Interviewer: The target is allophanate hydrolase, possibly just one domain of it, and the binder is a 63-residue miniprotein. Everything here is in silico: the structures are modelled, and each verdict on binding is a prediction from a model's interface score, not a measurement.
Target sequence: MAHMFLNGQAMEGGPFHHHLQGAPLVQKTRTAPGYRFFSIRETCPGLLPDTSVDTVIEGEVYDVPMEVLRDELLPTEPAELEFGIIKLDDGSACFSMILRRGELERDLHKEITEFGGWRTYLKALGREA
Starting binder sequence: GSVTKEQAEELIRLLEEGFAELLKNNTPESNPEYYATENFFEGIIASAKVAAEILKPLEAAAQ

Co-folded model of the target and the binder:
């Protein structure tokens, strides 16, 4: 079991939530300050750690079996993201997917940091999470 | 939520186990997903190893 921070399509109500195989929700929370947020192909989001900002991004922490991570969740993650560590609002470290270094230089991703989360962004577009 | 270096190392062991099973039980001819699966394991194992290294100093600082 490990805590995994989700901020996109696998969150509650999202189209990929079933990949969690019923893993329990630990909490709805947000990152520590210092994260930017991007829309990748308008299909999924990506977090980017950036010490020059104080913005936070909302998400959900799940307690996920290691076999579910290996077999169900991680294989579905988009190529633009990599597995890594983020800090939560309470200062704790958590597993999460983050935008690969170099993706920002491709200038292909819309920054959506101002919305503070994927659900808020989708609602602003007239789409449901 | 907190994660530890030991949890990252457990995930690495499970990933390496899955990769070993791919190599043992499959060939590119027998599994059309062979190269995609190989690339997944290689990438995730590398990232998980980096995560384990990051967690070591974070755990020490938190104590």
């Amino acid at each position: 079991m490990a805590h995994m921070f989700l901020n996109g399509q696998a969150m509650e109500g999202g189209p990929f939530h079933h990949h969690l195989q019923g893993a329990p929700l630990v909490q709805k929370t947000r990152t520590a300050p210092g994260y930017r947020f991007f829309s990748i192909r308008e299909t999924c989001p990506g977090l980017l750690p950036d010490t020059s900002v104080d913005t936070v991004i909302e998400g959900e922490v799940y307690d996920v079996p290691m076999e579910v991570l290996r077999d169900e969740l991680l294989p579905t993650e988009p190529a633009e993201l990599e597995f890594g560590i983020i800090k939560l609002d309470d200062g704790s470290a958590c597993f999460s997917m983050i935008l690969r270094r170099g993706e920002l230089e491709r200038d292909l991703h819309k920054e959506i940091t101002e919305f503070g989360g994927w659900r808020t962004y989708l609602k602003a577009l007239g789409r449901e999470a | 939520g907190s994660v530890t270096k030991e949890q990252a190392e457990e995930l690495i062991r499970l990933l390496e186990e899955g990769f070993a099973e791919l190599l043992k039980n499959n060939t590119p001819e027998s599994n059309p997903e062979y190269y995609a699966t190989e690339n997944f394991f290689e990438g995730i194992i590398a990232s998980a190893k980096v995560a384990a290294e990051i967690l070591k100093p974070l755990e020490a600082a938190a104590q």

Interviewer: The first mutant is Gly1→Met + Ser47→Asn + Ala51→Met. Is predicted binding better after these substitutions, or not?

Designer: In the starting design, Gly1 sits in the binder's leading loop, and its backbone hydrogen-bonds to the target's Ser92. Ser47 and Ala51, on helix 2, rest against the target's Phe83 and Ile85. The prediction is not better; it's far worse. The model can't place this mutant with confidence, so there are no new contacts to read. Methionine is much bulkier than glycine or alanine, which may be a problem, but the three changes can't be separated.

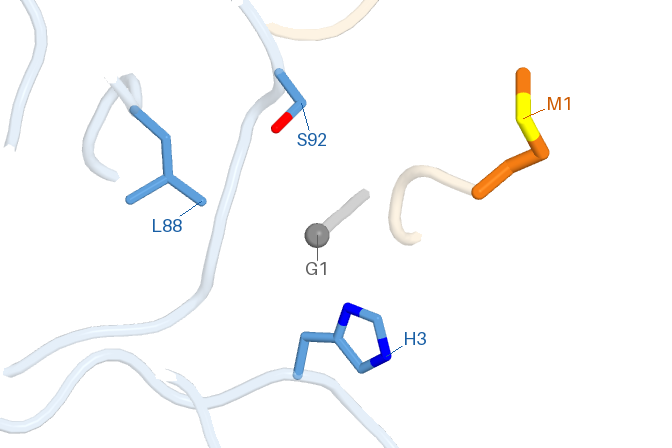
Gly1→Met, with the old side chain in gray, the new one in orange and the target's His3, Leu88 and Ser92 in blue; the mutant is laid onto the earlier design's pose. These views use one predicted model apiece and draw its polar contacts as dashes; the text follows the consensus of the predictions, so the two can differ.

Interviewer: Next, Val3→Glu + Glu10→Leu + Ser47→Ala. Does this mutant enhance predicted binding to the target?

Designer: Val3, in the leading loop, packs against the target's His3, Ala93, Cys94 and Phe95, and pairs backbone to backbone with Ala93. Glu10, on helix 1, lies against Met66, and Ser47 against Phe83. No, the model expects a large loss of binding. Again it finds no trustworthy placement. A likely contributor is Glu3, which brings a negative charge to a largely hydrophobic patch, though the other two substitutions could share the blame.

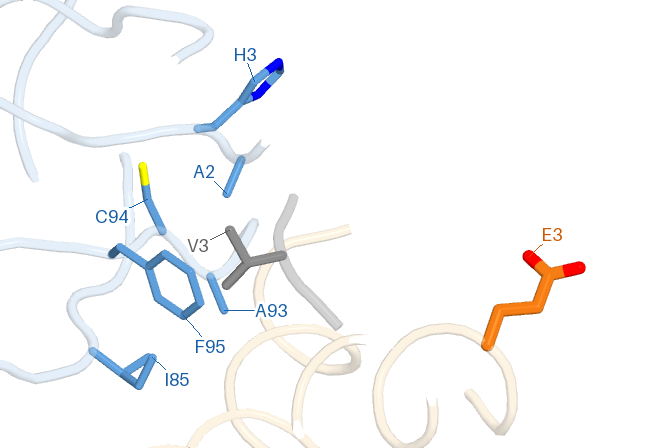
Val3→Glu near the target's Ala2, His3, Ile85, Ala93, Cys94 and Phe95, with the mutant laid onto the earlier design's pose.

Interviewer: Then Val3→Leu + Leu11→Met + Leu15→Tyr. Would you keep this mutant or drop it?

Designer: Val3 has the contacts I just described. On helix 1, Leu11 packs on the target's Met66 and Phe83, and Leu15 on Arg70. Drop it; predicted binding suffers badly. The modelled complex is too uncertain to show what the new residues touch. Leucine and methionine are still hydrophobic, so lost greasiness is not an obvious explanation, and the contacts don't supply another.

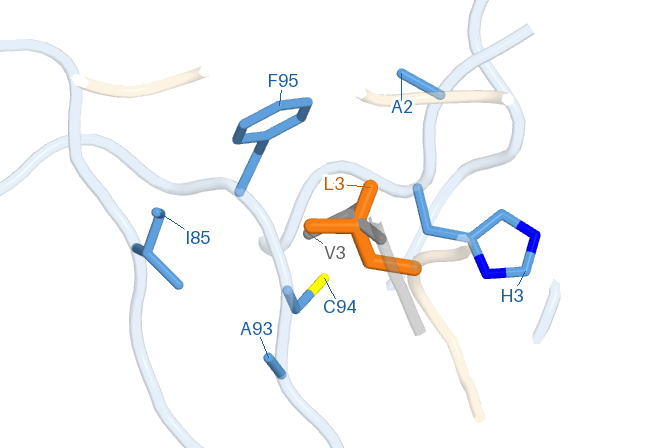
Val3→Leu near the target's Ala2, His3, Ile85, Ala93, Cys94 and Phe95.

Interviewer: What about Glu10→Lys + Phe40→Tyr + Ala48→Leu? Could you give me your verdict: a help, a hindrance, or neither for predicted binding?

Designer: Glu10 lies against the target's Met66. Phe40, early in helix 2, covers Leu74 and Pro75, while Ala48, further along, sits on Phe83. A hindrance, and a large one, by the model's reckoning. No dependable pose emerges. Leucine is larger than alanine and may not fit well beside Phe83, but that is only an inference, and nothing here singles out one of the three.

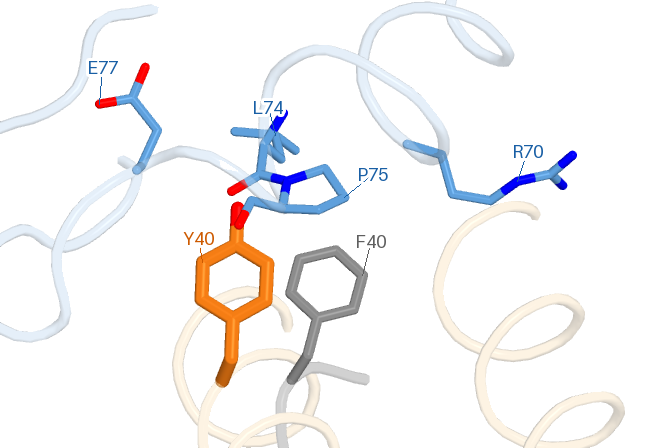
Phe40→Tyr near the target's Arg70, Leu74, Pro75 and Glu77.

Interviewer: Does Phe40→Ala + Leu55→Tyr weaken the predicted interaction between binder and target?

Designer: Phe40 covers the target's Leu74 and Pro75, and Leu55, towards the far end of helix 2, packs on Ile85. Yes, it weakens the predicted interaction severely. The model loses its confident placement here too. Alanine takes away the whole aromatic ring, so lost hydrophobic cover over Leu74 and Pro75 is a reasonable suspicion, but Tyr55 arrives in the same mutant and may matter as well.

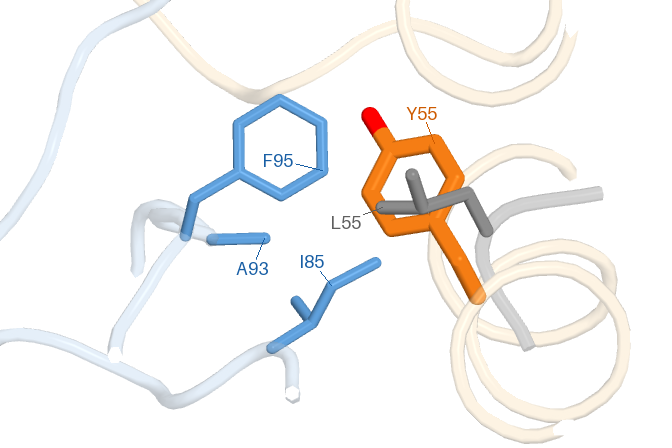
Leu55→Tyr near the target's Ile85, Ala93 and Phe95.

Interviewer: Now Gly43→Ser + Ser47→Asp, still on the starting design. Should this mutant be considered a downgrade from the current lead?

Designer: Gly43, on helix 2, has no steady contact with the target, and Ser47 packs on Phe83. No, the model ranks it as an upgrade. Ser43 now hydrogen-bonds to the target's Arg100. Asp47 forms a salt bridge with Arg100, hydrogen-bonds to the backbone of Phe83 and keeps its packing there. It also lies close to Glu82, a like charge, and Ile44 loses its firm packing on Leu74. The gain probably reflects the new polar and charged links to Arg100, shared between two substitutions. Both carry forward.

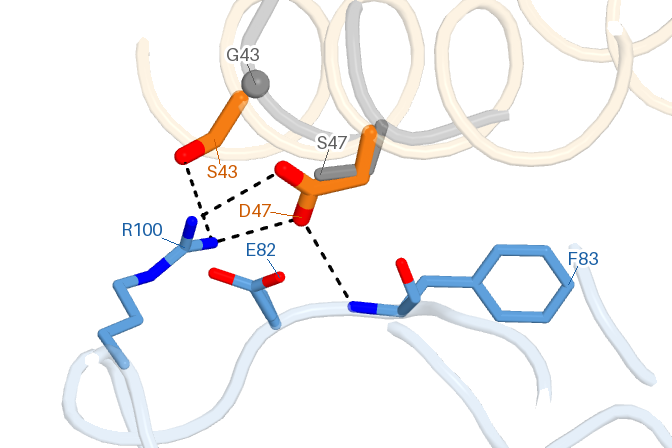
Ser47→Asp and Gly43→Ser near the target's Glu82, Phe83 and Arg100.

Interviewer: With Ser43 and Asp47 in the current lead, take Ile44→Tyr + Asp47→Leu. Is predicted binding better, or not?

Designer: Ile44 now only grazes the target's Leu74 and Phe83. Asp47 holds the salt bridge to Arg100 and the bond to Phe83's backbone. Not better: it's predicted to be far worse, with no pose the model trusts. Leucine has no charge, so it cannot make that salt bridge, which fits the result. Tyr44 may contribute too.

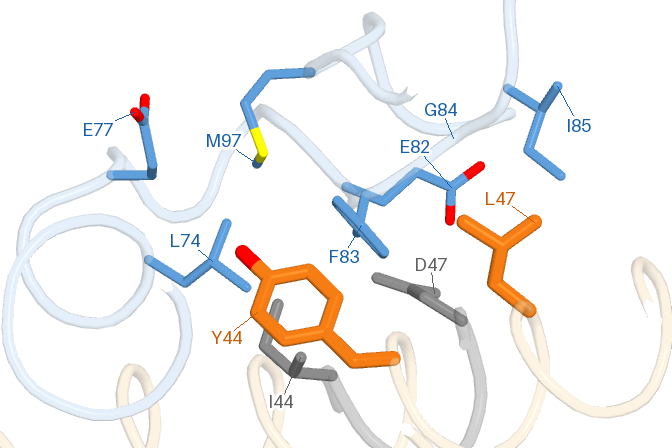
Asp47→Leu and Ile44→Tyr near the target's Leu74, Glu77, Glu82, Phe83, Gly84, Ile85 and Met97.

Interviewer: Does Gly1→Leu + Ala8→Val + Ser43→Asp enhance predicted binding?

Designer: Gly1 gives its backbone hydrogen bond to the target's Ser92, Ala8 on helix 1 packs on Phe95, and Ser43 hydrogen-bonds to Arg100. No, the model predicts reduced binding, though this time the complex is readable. Leu1 makes only faint contact with His3, Ser92 and Ala93. Val8 still packs on Phe95, but Asp43 hardly reaches Arg100. The binder's Ser2 gains contacts with Ala93, while Val3 loses His3. The lost hydrogen bonds at positions 1 and 43 probably outweigh what Ser2 gains. Asp43's charge should suit Arg100, so charge alone doesn't explain its poor contact.

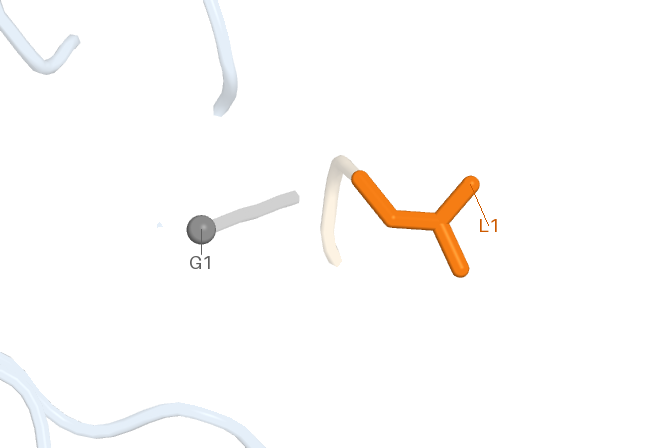
Gly1→Leu, with the old binder laid onto the new pose and no target residue close enough to be drawn.

Interviewer: Next, Val3→Tyr + Phe40→Ile + Ile54→Leu. Keep it or drop it?

Designer: Val3 packs among the target's His3, Ala93, Cys94 and Phe95, Phe40 covers Leu74 and Pro75, and Ile54, late in helix 2, packs on Ile85. Drop it; predicted binding falls a long way. The model offers no reliable arrangement. Tyrosine is much larger than valine and may crowd that patch, while Ile40 gives up an aromatic ring. Either could matter, or both.

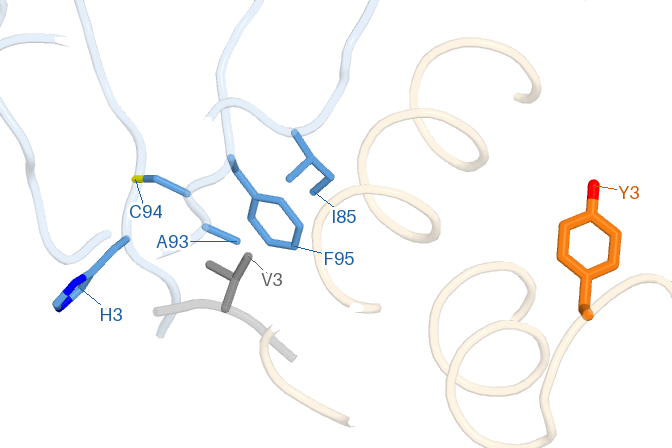
Val3→Tyr near the target's His3, Ile85, Ala93, Cys94 and Phe95, with the mutant laid onto the earlier design's pose.

Interviewer: Your verdict on Gln7→His + Phe40→Tyr + Ala52→Leu: a help, a hindrance, or neither for predicted binding?

Designer: Gln7, on helix 1, hydrogen-bonds to the backbone of the target's Met1 and packs on Met66. Phe40 covers Leu74 and Pro75, and Ala52 has no steady target contact. A help, the model says. His7 gives up the bond to Met1 but packs on Ala2, Met66 and Phe95. Tyr40 keeps its packing and adds a hydrogen bond to Arg70's backbone. Leu52 still touches nothing steadily. Elsewhere, Phe41 now packs on Arg70 and Ile44 on Leu74. Broader packing plus Tyr40's extra bond plausibly explain the gain, but the three arrive together. All three carry forward.

Interviewer: Yet Phe40→Tyr has already appeared in a mutant that did badly.

Designer: Yes, alongside Lys10 and Leu48, and before Ser43 and Asp47 were in place. So tyrosine is compatible with a good prediction here, and its earlier companions or background look more suspect.

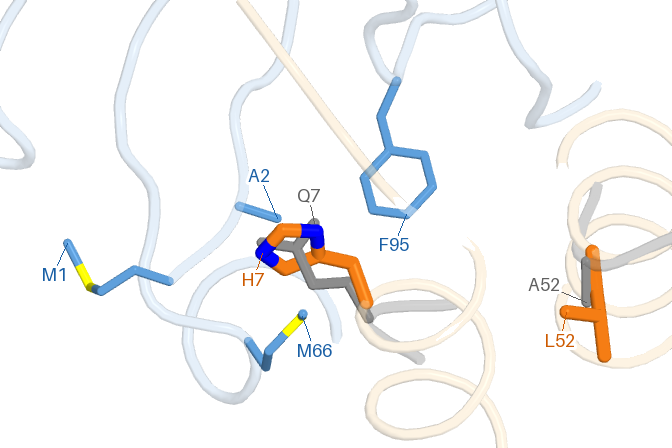
Gln7→His and Ala52→Leu near the target's Met1, Ala2, Met66 and Phe95.

Interviewer: On this new lead, does Val3→Leu + Asp47→Tyr weaken the predicted interaction?

Designer: Val3 keeps its packing and backbone pairing at the target's Ala93, and Asp47 its salt bridge with Arg100. Yes, the interaction is predicted to be far weaker, and the model can't settle on a pose. Tyrosine is neutral, so the salt bridge cannot form. Leu3 is a second suspect, having also been present in an earlier failure.

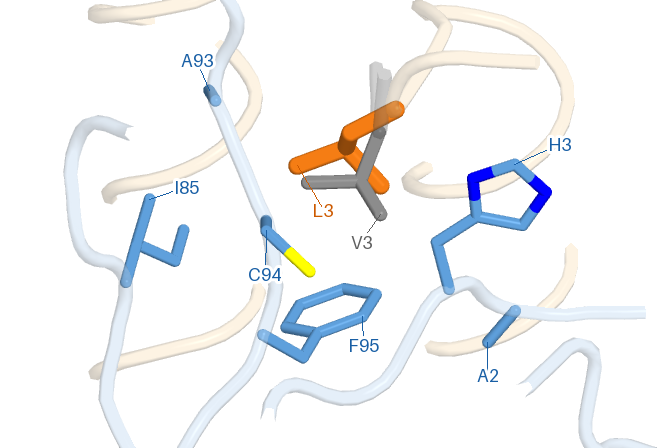
Val3→Leu near the target's Ala2, His3, Ile85, Ala93, Cys94 and Phe95.

Interviewer: Is His7→Trp + Asp47→Asn a downgrade from the current lead?

Designer: His7 packs on the target's Ala2, Met66 and Phe95, and Asp47 is as before. Yes, the model calls it a steep downgrade, without a pose worth interpreting. Asparagine is close to aspartate in size but carries no charge, which suggests the charge matters. Trp7 is much larger than histidine, though, and could be responsible instead.

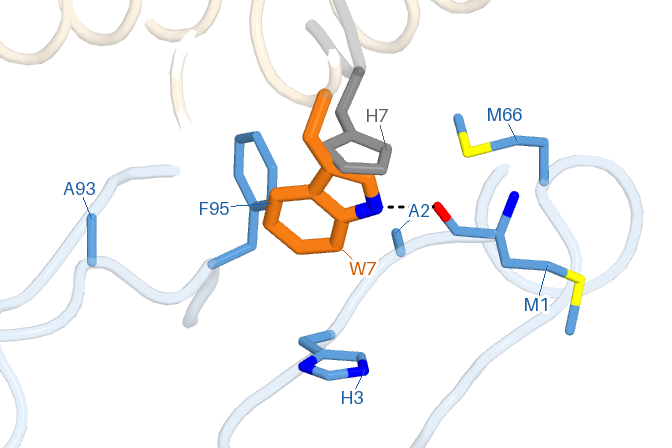
His7→Trp near the target's Met1, Ala2, His3, Met66, Ala93 and Phe95.

Interviewer: Tyr40→Ser + Ala48→Leu: is predicted binding better, or not?

Designer: Tyr40 packs on the target's Leu74 and Pro75 and hydrogen-bonds to Arg70's backbone; Ala48 sits on Phe83. Not better. It's much worse in the prediction, and the placement is again unclear. Serine is small and has no ring to cover Leu74 and Pro75, a likely cost. Leu48 may add its own.

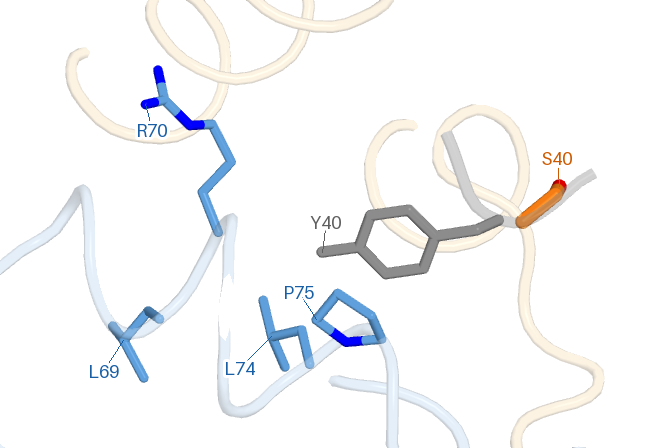
Tyr40→Ser near the target's Leu69, Arg70, Leu74 and Pro75.

Interviewer: Does Ser30→Thr + Ala60→Glu enhance predicted binding?

Designer: Ser30 is in the loop between the helices and Ala60 near the end of helix 2; neither has a steady target contact. No, predicted binding is essentially unaltered, and the current lead stays. Thr30 and Glu60 don't touch the target either, which fits a flat result. The binder's Glu17 does lose a salt bridge to Arg70, apparently at little cost here.

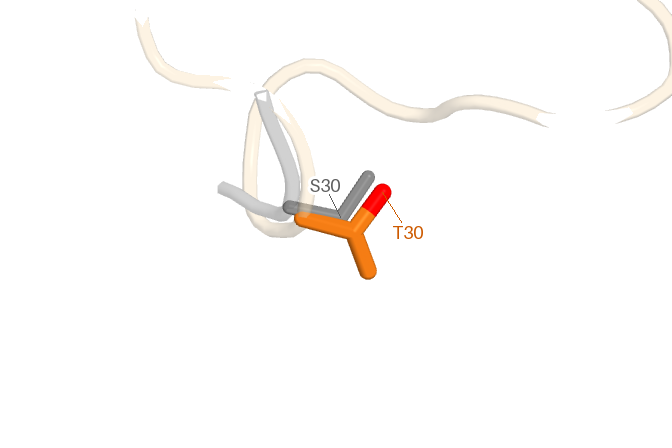
Ser30→Thr, with no target residue close enough to be drawn.

Interviewer: Would you keep Leu11→Ser + Phe41→Asp, or drop it?

Designer: Leu11 packs on the target's Met66 and Phe83, and Phe41, on helix 2, on Arg70. Drop it; the model expects binding to suffer greatly, and it cannot position the mutant securely. Both substitutions swap a large hydrophobic side chain for a small polar or charged one, so lost packing is the likely theme. Which one costs more is unresolved.

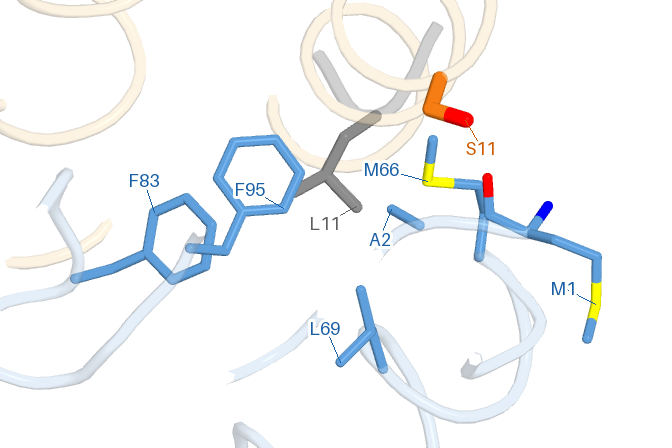
Leu11→Ser near the target's Met1, Ala2, Met66, Leu69, Phe83 and Phe95, with the mutant laid onto the earlier design's pose.

Interviewer: And Leu14→Lys + Asp47→Arg + Ala48→Gln: a help, a hindrance, or neither?

Designer: Leu14, on helix 1, packs on the target's Met66, and its backbone hydrogen-bonds to Arg70. Asp47 bridges to Arg100, and Ala48 rests on Phe83. A hindrance, and a heavy one as predicted, with no firm pose. Arg47 would put a positive charge where Arg100 had a negative partner, a plausible cause among three candidates.

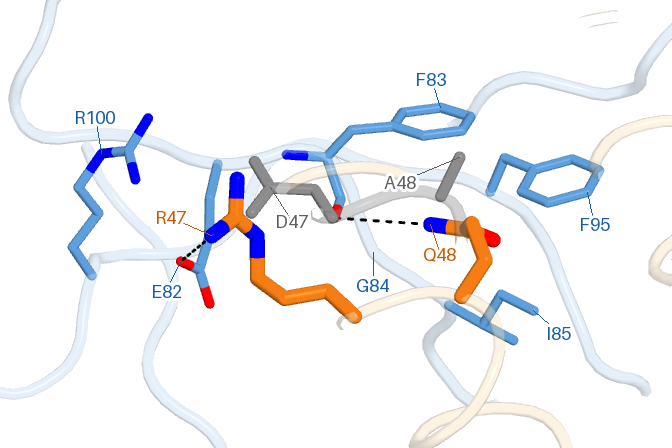
Asp47→Arg and Ala48→Gln near the target's Glu82, Phe83, Gly84, Ile85, Phe95 and Arg100.

Interviewer: Does Leu11→Glu + Leu14→Glu + Ala51→Gly weaken the predicted interaction?

Designer: Leu11 and Leu14 form helix 1's hydrophobic contact with the target's Met66, Leu11 also reaching Phe83, and Ala51 packs on Ile85. Yes, the model weakens it drastically, and the binder sits in a different pose. Glu11 turns up against His3 and Phe95, hydrogen-bonding to His3. Glu14 and Gly51 scarcely meet Met66 and Ile85. Two negative charges replacing leucines probably undermine the original packing.

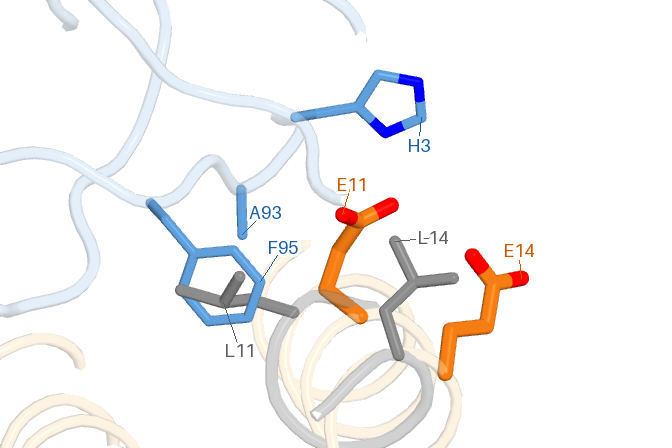
Leu11→Glu and Leu14→Glu near the target's His3, Ala93 and Phe95, with the old binder laid onto the new pose.

Interviewer: Is Phe41→Leu + Leu58→Phe a downgrade from the current lead?

Designer: Phe41 packs on the target's Arg70, and Leu58, near the end of helix 2, only skims Ala93. Yes, a downgrade in the prediction, though not a collapse. Phe58 now packs on Ala93, but Leu41 loses steady contact with the target, and Glu17's salt bridge to Arg70 goes too. Weaker contact around Arg70 probably outweighs the gain at Ala93.

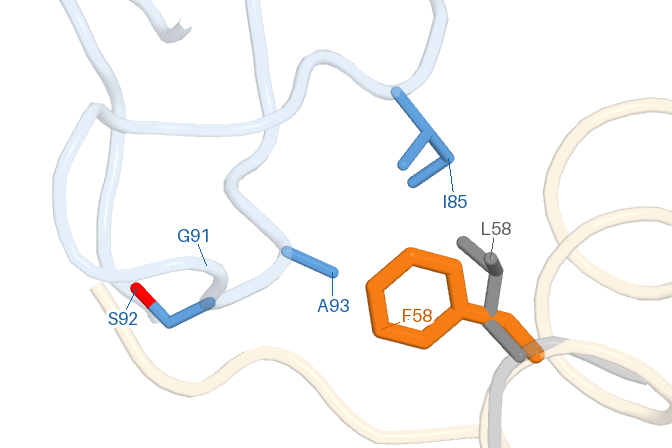
Leu58→Phe near the target's Ile85, Gly91, Ser92 and Ala93.

Interviewer: So which design stands at the end?

Designer: The one carrying Gln7→His + Phe40→Tyr + Gly43→Ser + Ser47→Asp + Ala52→Leu. It is predicted to bind far better than the starting design, and its modelled interface is confident.
Best design sequence: GSVTKEHAEELIRLLEEGFAELLKNNTPESNPEYYATENYFESIIADAKVALEILKPLEAAAQ

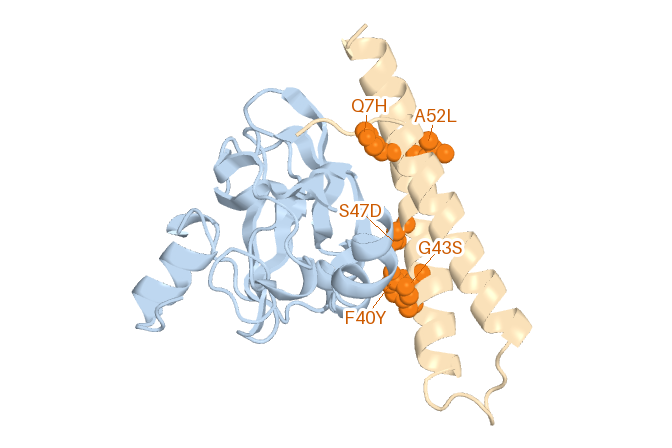
The whole modelled complex, with the target in pale blue, the binder in pale orange and the side chains that differ from the start as orange spheres.

Interviewer: What does this target want from a binder?

Designer: The predictions favor three things. First, an acid at position 47, facing the target's Arg100, with Ser43 beside it. Asparagine, alanine, leucine, tyrosine and arginine at 47 all appear only in mutants that fail, though always with companions.

Second, hydrophobic cover. Leu11 and Leu14 serve Met66, and serine, glutamate or lysine there goes with poor predictions. So does Met11, so greasiness alone may not suffice. Position 40 favors an aromatic over Leu74 and Pro75, with tyrosine in the best design; alanine, isoleucine and serine all sit in failures. Phe41 is worth keeping against Arg70, and His7 against Ala2, Met66 and Phe95.

Third, a careful fit where space seems limited. Keep Gly1 and Val3 along the strand around Ser92 to Phe95, and Ala48 and Ala51 against Phe83 and Ile85. No replacement tried at these four positions appears in an improved mutant. Avoid charge in the hydrophobic patches and bulk beside Phe83. Most of these substitutions were tested in groups, so treat the advice as strong hints, not isolated effects.